Interviewer: The target is the transcription regulator PadR N-terminal domain-containing protein from Robinsoniella.

Target sequence: MNDVLENKLKRVILDIKVLHILMERPYYEDELLQEVKNDSRIFASLKEGMFYARLCGLHDQEYIFCQLEFNKSKSRLLKMYSITETGKLQLNKCKKMWEFVTEEMSVILDREA

Starting antibody Fv, numbered sequentially along each chain: VH: QVQLQESGPGLVKPSETLSLTCTVSGFVSSKDLWHWVRQAPGKGLEWLGVINNDGSSLYNTPFTSRLTISVDTSKNQFSLKLSSVTAADTAVYYCARNTETYFDHWGQGTLVTVSS VL: EIVLTQSPDFQSVTPKEKVTITCRASQSVWFNLHWYQQKPDQSPKLLIKHAKTLESGIPSRFSGSGSGTDFTLTINSLEAEDAATYYCQQFHDLPFTFGQGTKLEIK

The two are predicted to dock like this:
Amino acid sequence: MNDVLENKLKRVILDIKVLHILMERPYYEDELLQEVKNDSRIFASLKEGMFYARLCGLHDQEYIFCQLEFNKSKSRLLKMYSITETGKLQLNKCKKMWEFVTEEMSVILDREA
Amino acid sequence: QVQLQESGPGLVKPSETLSLTCTVSGFVSSKDLWHWVRQAPGKGLEWLGVINNDGSSLYNTPFTSRLTISVDTSKNQFSLKLSSVTAADTAVYYCARNTETYFDHWGQGTLVTVSS
Amino acid sequence: EIVLTQSPDFQSVTPKEKVTITCRASQSVWFNLHWYQQKPDQSPKLLIKHAKTLESGIPSRFSGSGSGTDFTLTINSLEAEDAATYYCQQFHDLPFTFGQGTKLEIK
């Protein structure tokens, strides 16, 4: 399904998933993309364009940080992403907001007990 | 606050080795990478190579046979040696530090002229 | 190697005008495109990082846009001090490369 609402939700969910993954440890860029797609029905067919657009947004907000690292062979520099302290706070806010929205949507849709 | 300053001879004879040092002052992280970039008179910028604090380096392809970049962490210095120079190597040489994928700190630059 | 082609090479401009400089990459660099200003006899100065993020201390008349292969630097109301050469730079892949530069002069 390629509607406007689905794409807006995917962007929000992708931001949260990236921050959640990076809470565990830093990831190389290609590793992060693989982890986003792993066990994900919504991101199984994720296009690189959307992934990089959301990385750019998270960078712009200073929620994540990139470092260049020499790899084992020392023949390449690889981009490694880490979550910042501000990013950790933002993830916590997102979790709380999701709970609130879930409760409000239940009221709106007449799903209260 | 990081500051970088290039030093070395401004005149080098053809076929000899161009040798420059960049002295780094201010806050330095073990993750910092240090670059050399040059600019021939009236021309654009050309990246030469990079080194990290453990001495691992990468060079731009045209320079792999002539270029050596080294680091002395005890002096907060990294250096450039470019062998077998010609007039085409006349340029302003900059040292620079990257943050992520861009250069946020540059030295003043030093002109090196290759001439008989 | 990723080639960055800037346009125009040179532009003579009038103060207060809007100026647009473009940078085209030979392959996608996503958001890893940065802009520098270089005045005569000075080192380059970072203006815009990650295509659109203004560096601290840079006047708000500068802005950047684009992603992938096509990027734009805009000066919304040119001032005399903006006469300089402007370079785009990428690090999506080695080697680090720069555009050939765009020189702005005041009419």
């Amino acid at each position: 399904m390629n509607d406007v609402l689905e794409n807006k939700l995917k962007r929000v969910i992708l931001d949260i998933k990236v921050l959640h993954i990076l809470m565990e440890r830093p990831y190389y860029e290609d590793e992060l993309l693989q982890e986003v797609k792993n066990d994900s029905r919504i991101f199984a067919s994720l296009k690189e364009g959307m992934f990089y657009a959301r990385l750019c947004g998270l960078h712009d907000q200073e929620y994540i940080f990139c470092q260049l690292e020499f790899n084992k062979s020392k023949s390449r520099l690889l981009k490694m992403y880490s979550i910042t302290e501000t990013g950790k706070l933002q993830l916590n806010k997102c979790k709380k907001m999701w709970e609130f929205v879930t409760e409000e949507m239940s009221v709106i849709l007449d799903r209260e007990a | 606050q990081v500051q970088l300053q290039e030093s070395g001879p401004g005149l080098v004879k053809p076929s000899e080795t161009l040798s420059l040092t960049c002295t780094v002052s201010g806050f330095v992280s073990s993750k910092d990478l240090w670059h050399w970039v040059r600019q021939a008179p009236g021309k654009g910028l050309e990246w030469l190579g990079v080194i990290n604090n453990d001495g691992s380096s990468l060079y731009n392809t045209p320079f792999t046979s002539r270029l050596t970049i080294s680091v002395d962490t005890s002096k907060n210095q990294f250096s450039l040696k470019l062998s077998s120079v010609t007039a085409a190597d006349t340029a302003v040489y900059y040292c620079a530090r990257n943050t992520e994928t861009y250069f946020d700190h540059w030295g003043q630059g030093t002109l090196v002229t290759v001439s008989s | 190697e990723i080639v960055l082609t800037q346009s125009p090479d040179f532009q003579s401009v009038t103060p207060k005008e809007k100026v647009t400089i473009t940078c085209r990459a030979s392959q996608s660099v996503w958001f890893n495109l940065h802009w520098y200003q270089q005045k005569p006899d000075q080192s380059p100065k970072l203006l815009i990082k990650h295509a659109k993020t203004l560096e601290s201390g840079i006047p708000s008349r500068f802005s950047g846009s684009g992603s992938g292969t096509d990027f734009t630097l805009t000066i919304n109301s040119l001032e005399a001090e903006d006469a300089a050469t402007y370079y785009c730079q990428q690090f999506h892949d080695l080697p680090f490369t720069f555009g050939q530069g765009t020189k702005l002069e005041i009419k």

Designer: Every structure and outcome here is computed by a model rather than measured in an experiment.

Interviewer: The first mutant is light-chain Trp30Ile, in CDR-L1, where the tryptophan lies against target Glu48, Gly49 and Tyr52. What happens?

Designer: It is about as likely to bind as the start, by the model. Isoleucine keeps only Tyr52, and some contacts elsewhere drop away, including light-chain Thr53's hydrogen bond to target Asp60. The large ring seems dispensable, but the start remains the running best.

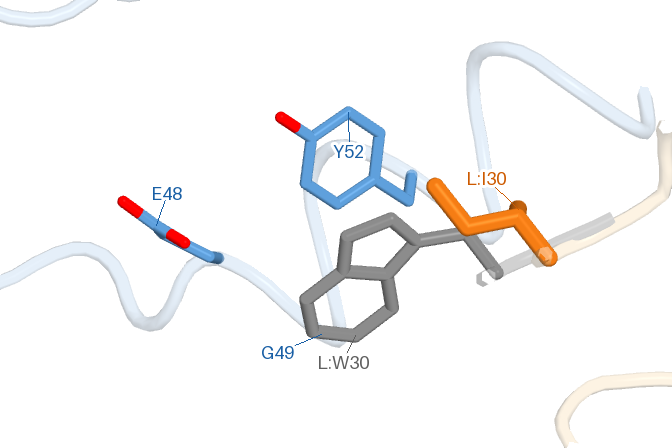
Light-chain Trp30Ile, with the old side chain gray, the new one orange, and target Glu48, Gly49 and Tyr52 blue. The close-ups each come from a single predicted structure, whose polar contacts are dashed; the text goes by what most predictions agree on, which may be fewer bonds.

Interviewer: What about heavy-chain Leu58Ile/light-chain Phe31Trp? The leucine, in CDR-H2, touches target Phe70, Ser75, Arg76 and Leu77; the phenylalanine, in CDR-L1, meets Leu55, Cys56 and His59 on a target helix.

Designer: The calculation has no real preference, so neither edit is kept. Isoleucine loses Leu77, while tryptophan trades His59 for Tyr52. Heavy-chain Asp54 gains a salt bridge to target Lys74, but heavy-chain Glu100 loses its hydrogen bond to the backbone of target Cys66. Gains and losses may cancel.

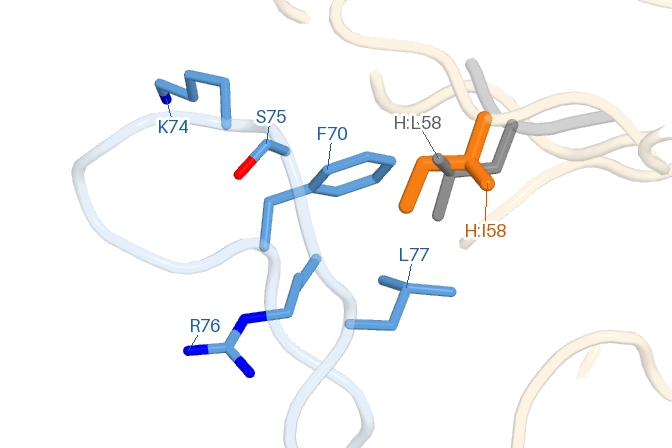
Heavy-chain Leu58Ile beside target Phe70 and Lys74 through Leu77.

Interviewer: Heavy-chain Asn52, in CDR-H2, rests against target Phe70. How does Asn52Phe fare?

Designer: It is strongly disfavored by the calculation. The model cannot place the antibody reliably, so there are no contacts to interpret. A bulky ring may fit poorly where the small amide sits.

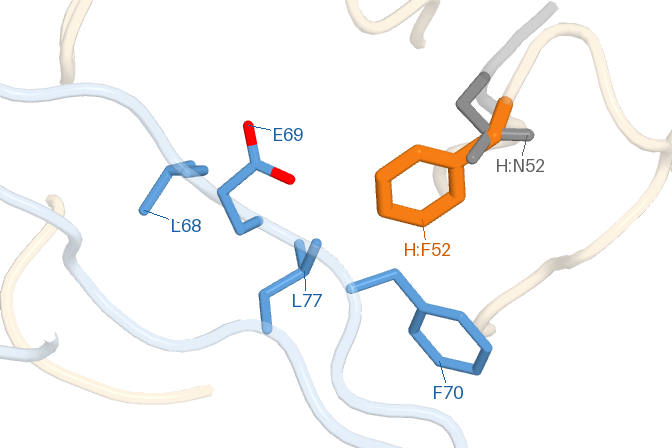
Heavy-chain Asn52Phe with target Leu68, Glu69, Phe70 and Leu77.

Interviewer: And heavy-chain Leu58Ile alone, at the patch formed by target Phe70 and Ser75 through Leu77?

Designer: The model rates it level with the start. Isoleucine again loses Leu77, and heavy-chain Glu100 again loses that backbone hydrogen bond. Differently branched side chains of this size appear to be tolerated.

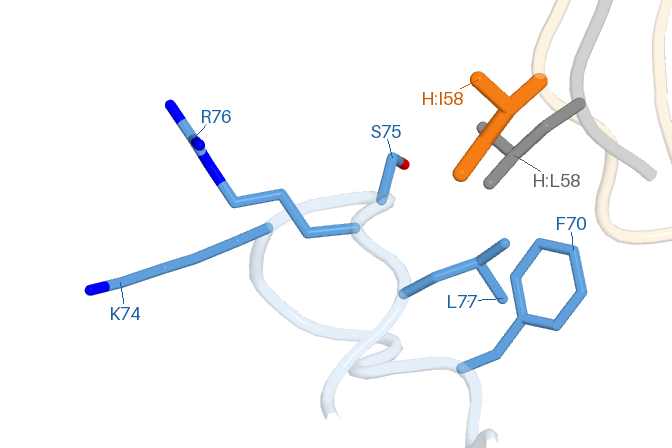
Heavy-chain Leu58Ile near target Phe70, Ser75, Arg76 and Leu77.

Interviewer: Heavy-chain Leu33Phe/Leu58Ile also changes the CDR-H1 leucine that touches target Leu68 and Phe70. What is the result?

Designer: It is far less likely to bind, by the model, and no dependable arrangement of the complex emerges. Since Leu58Ile alone is neutral, Leu33Phe is implicated, at least in this pairing. The ring may crowd the target strand.

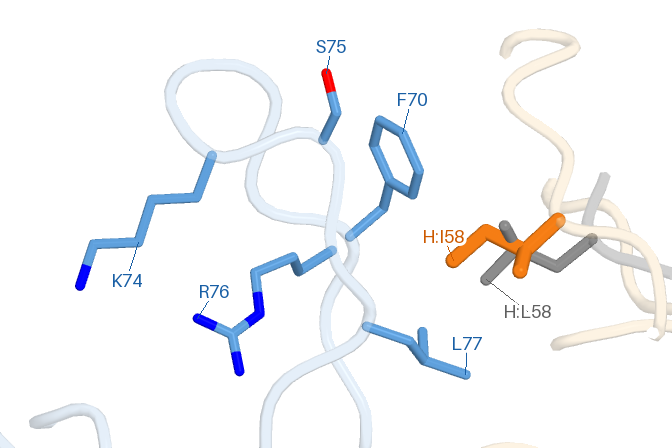
Heavy-chain Leu58Ile, one edit of the pair, with target Phe70 and Lys74 through Leu77.

Interviewer: Heavy-chain Leu58Ala shortens the side chain that reaches target Phe70 and Ser75 through Leu77. How does that compare with the start?

Designer: The calculation disfavors it. Alanine retains only Phe70, and heavy-chain Leu33 loses its own contact with that ring. A methyl group probably buries too little surface to replace leucine or isoleucine.

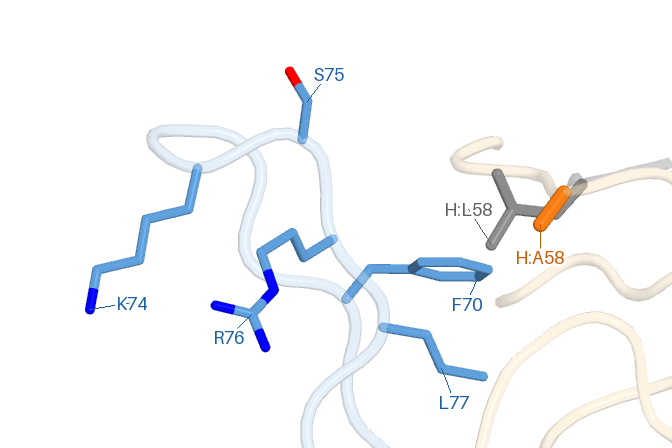
Heavy-chain Leu58Ala beside target Phe70 and Lys74 through Leu77.

Interviewer: Take heavy-chain Leu58Ala/light-chain Asn32Phe. The same leucine is shortened, and the asparagine, in CDR-L1, only grazes target Lys79.

Designer: This mutant is more likely to bind, by the model, and becomes the running best with both edits. Alanine still touches only target Phe70, while the phenylalanine lies against target Cys66 and Lys79. Because Leu58Ala alone is disfavored, the gain belongs to Asn32Phe. Its ring plausibly fills space beside the cysteine and the lysine's hydrocarbon stem, outweighing the loss of heavy-chain Glu100's hydrogen bond to the Cys66 backbone.

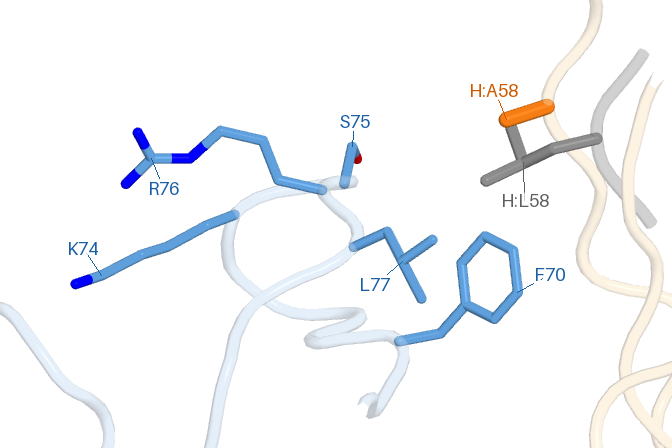
Heavy-chain Leu58Ala, one edit of the pair, with target Phe70 and Lys74 through Leu77.

Interviewer: On that background, what does heavy-chain Ser56Asn/light-chain Leu94Asp do? The CDR-H2 serine touches target Phe70, and the CDR-L3 leucine touches target Leu77.

Designer: It is neither favored nor disfavored, so the running best stands. Asparagine keeps Phe70 and adds target Lys74. The aspartate gives up Leu77 for a salt bridge to target Arg76, which also pairs with light-chain Asp93. Charge pairing may just offset the lost hydrophobic contact.

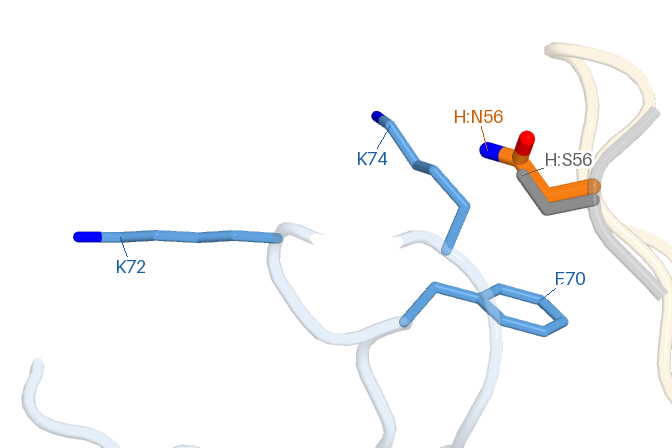
Heavy-chain Ser56Asn with target Phe70, Lys72 and Lys74.

Interviewer: Next door, heavy-chain Ser57 only brushes target Phe70. What about Ser57Thr?

Designer: The predicted likelihood of binding hardly moves. Threonine makes the same marginal contact, so its extra methyl group apparently finds little to do.

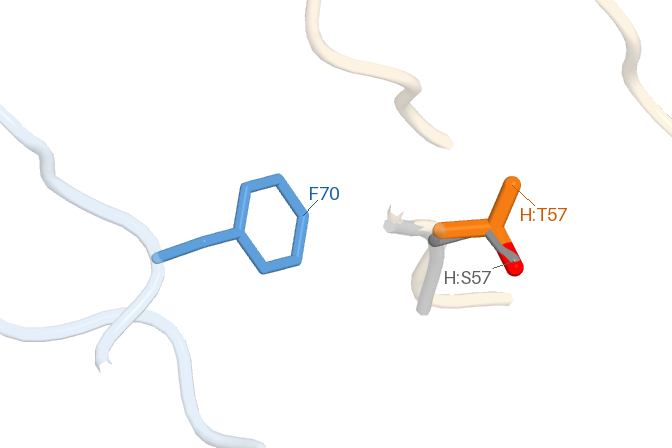
Heavy-chain Ser57Thr near target Phe70.

Interviewer: Now light-chain Phe31Arg/Phe96Tyr. In the running best, Phe31 touches target Leu55 and Cys56, and Phe96, in CDR-L3, touches target Leu68 and Leu77.

Designer: The calculation disfavors this heavily. Arginine keeps Cys56 and forms a salt bridge with target Asp60, but loses Leu55. Tyrosine loses Leu68, and light-chain Trp30 comes away from target Glu48 and Gly49. Adding polar groups at hydrophobic contacts may cost more than the salt bridge returns, though neither edit can be blamed individually.

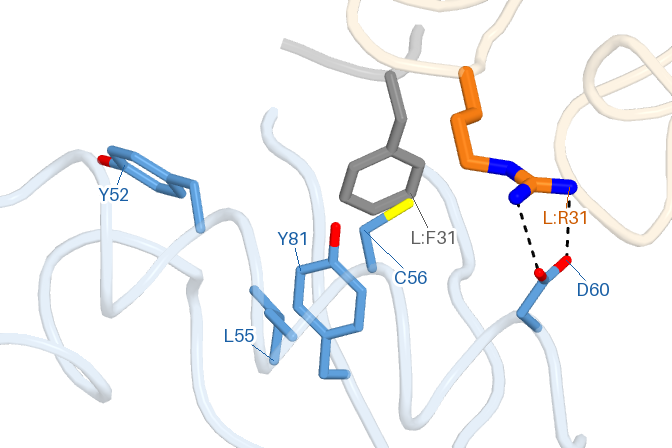
Light-chain Phe31Arg among target Tyr52, Leu55, Cys56, Asp60 and Tyr81.

Interviewer: Heavy-chain Ser56Glu puts a negative charge where serine meets target Phe70. Does it matter?

Designer: The mutant is about as likely to bind as the running best, by the model. Glutamate keeps Phe70 and reaches target Lys72, without a salt bridge. This position seems to accept various polar side chains, and serine stays.

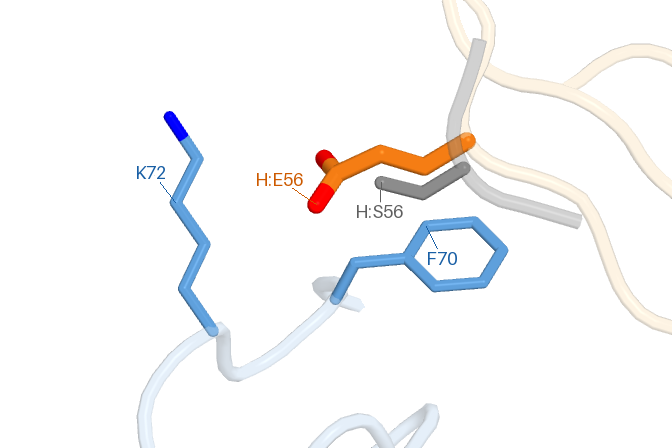
Heavy-chain Ser56Glu with target Phe70 and Lys72.

Interviewer: Consider heavy-chain Ile51Leu/light-chain Phe32Trp. The CDR-H2 isoleucine has no consistent contact with the target, while the phenylalanine touches target Cys66 and Lys79.

Designer: That pair is disfavored by the calculation. Leucine likewise finds no lasting partner, and tryptophan keeps both contacts while adding target Tyr81. However, heavy-chain Lys31 loses its salt bridge to target Glu69, and heavy-chain Asn52 leaves target Phe70. The larger ring might shift the antibody, or the leucine might reshape its loop; this mutant cannot separate the two.

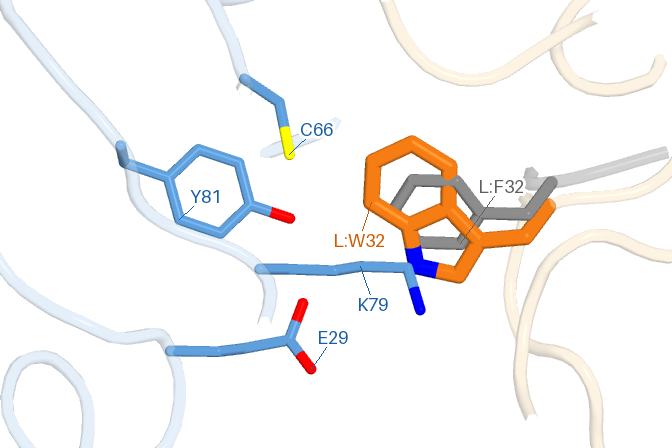
Light-chain Phe32Trp with target Glu29, Cys66, Lys79 and Tyr81.

Interviewer: Heavy-chain Thr99, in CDR-H3, makes no regular contact with the target. How does Thr99Gln turn out?

Designer: It is favored by the calculation and joins the running best. Glutamine has no stable target partner either, so its own contacts do not explain the result. Elsewhere in the heavy chain, Asp54 forms a salt bridge with target Lys74, Ser56 touches that lysine, and Glu100 meets target His59, while Thr101 loses target Leu68. An indirect effect on loop shape is possible.

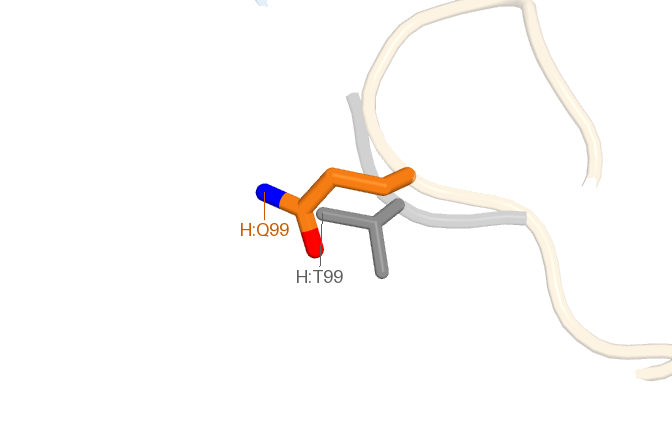
Heavy-chain Thr99Gln, with no target residue near enough to be drawn.

Interviewer: Light-chain Phe32 now lies against target Tyr52 and Lys79. What happens with Phe32Leu?

Designer: By the model, binding becomes far less likely. Leucine keeps Lys79 but loses Tyr52. Heavy-chain Glu100 also loses its hydrogen bond and packing with target His59, although heavy-chain Thr101 picks up target Cys66 and Leu68. Hydrophobicity alone seems insufficient here; phenylalanine's reach and flat face probably matter.

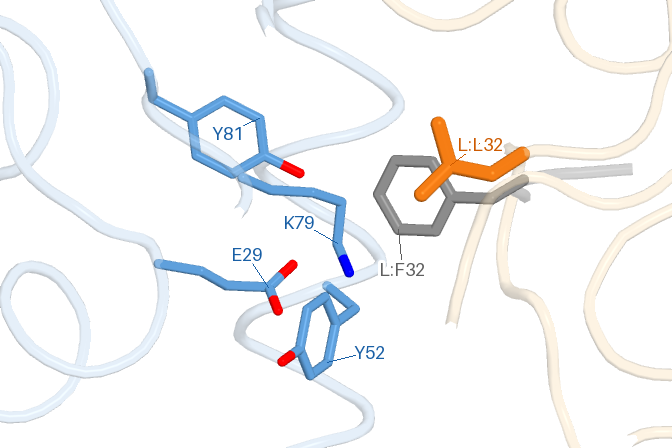
Light-chain Phe32Leu with target Glu29, Tyr52, Lys79 and Tyr81.

Interviewer: What does heavy-chain Asn52Phe do on this running best, where the asparagine still touches target Phe70?

Designer: The calculation disfavors it here too, though less severely than on the start. The ring contacts target Glu69, Phe70 and Leu77, but heavy-chain Asp54 and Ser56 lose target Lys74, and heavy-chain Leu33 loses Leu77. It seems to gain contacts by displacing its neighbors, consistent with a poor fit in both backgrounds.

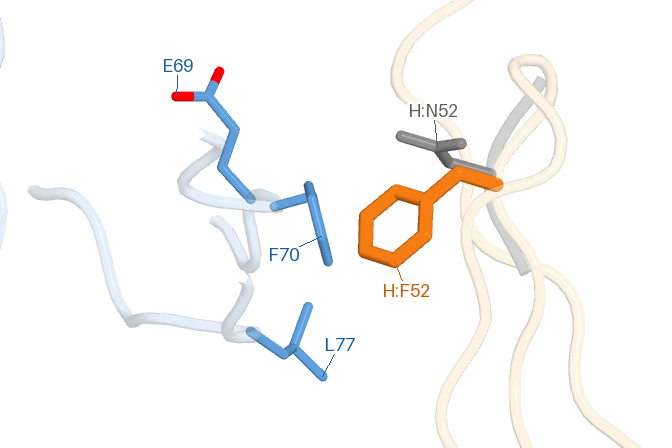
Heavy-chain Asn52Phe beside target Glu69, Phe70 and Leu77.

Interviewer: Which design ranks highest overall?

Designer: The one carrying heavy-chain Leu58Ala/Thr99Gln and light-chain Asn32Phe. It is far more likely to bind than the start, by the model, and its interface is predicted with confidence.

Its sequence is: VH: QVQLQESGPGLVKPSETLSLTCTVSGFVSSKDLWHWVRQAPGKGLEWLGVINNDGSSAYNTPFTSRLTISVDTSKNQFSLKLSSVTAADTAVYYCARNQETYFDHWGQGTLVTVSS VL: EIVLTQSPDFQSVTPKEKVTITCRASQSVWFFLHWYQQKPDQSPKLLIKHAKTLESGIPSRFSGSGSGTDFTLTINSLEAEDAATYYCQQFHDLPFTFGQGTKLEIK

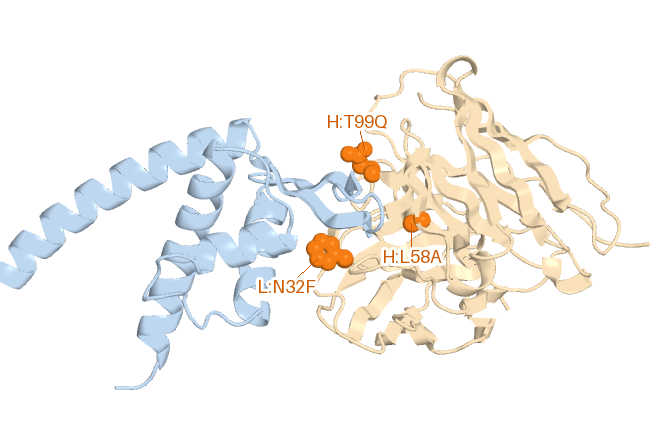
The whole final complex, with the target pale blue, the antibody pale orange, and side chains that differ from the start as orange spheres.

Interviewer: What does this target want from a binder?

Designer: The predictions favor phenylalanine at light-chain 32, against target Tyr52 and Lys79, over asparagine or leucine. They favor keeping hydrophobic residues at light-chain 30 and 31 along the target helix, with some latitude in shape. Heavy-chain Leu33 and light-chain Phe91 and Phe96 cover target Leu68 and Leu77, while compact heavy-chain Asn52 sits against target Phe70.

Polar contacts complete the modelled interface: heavy-chain Lys31, Asp54 and Glu100 pair with target Glu69, Lys74 and His59, respectively, and light-chain Lys52 with target Asp60. Glutamine is favored over threonine at heavy-chain 99, and heavy-chain 56 and 57 tolerate the polar swaps tried. Alanine at heavy-chain 58 is carried along, but leucine or isoleucine ranks higher on the starting background.

The predictions argue against phenylalanine at heavy-chain 52 and probably 33, and against the pairs light-chain Phe31Arg/Phe96Tyr and heavy-chain Ile51Leu/light-chain Phe32Trp. They favor filling space where a side chain fits without disturbing the packing around it.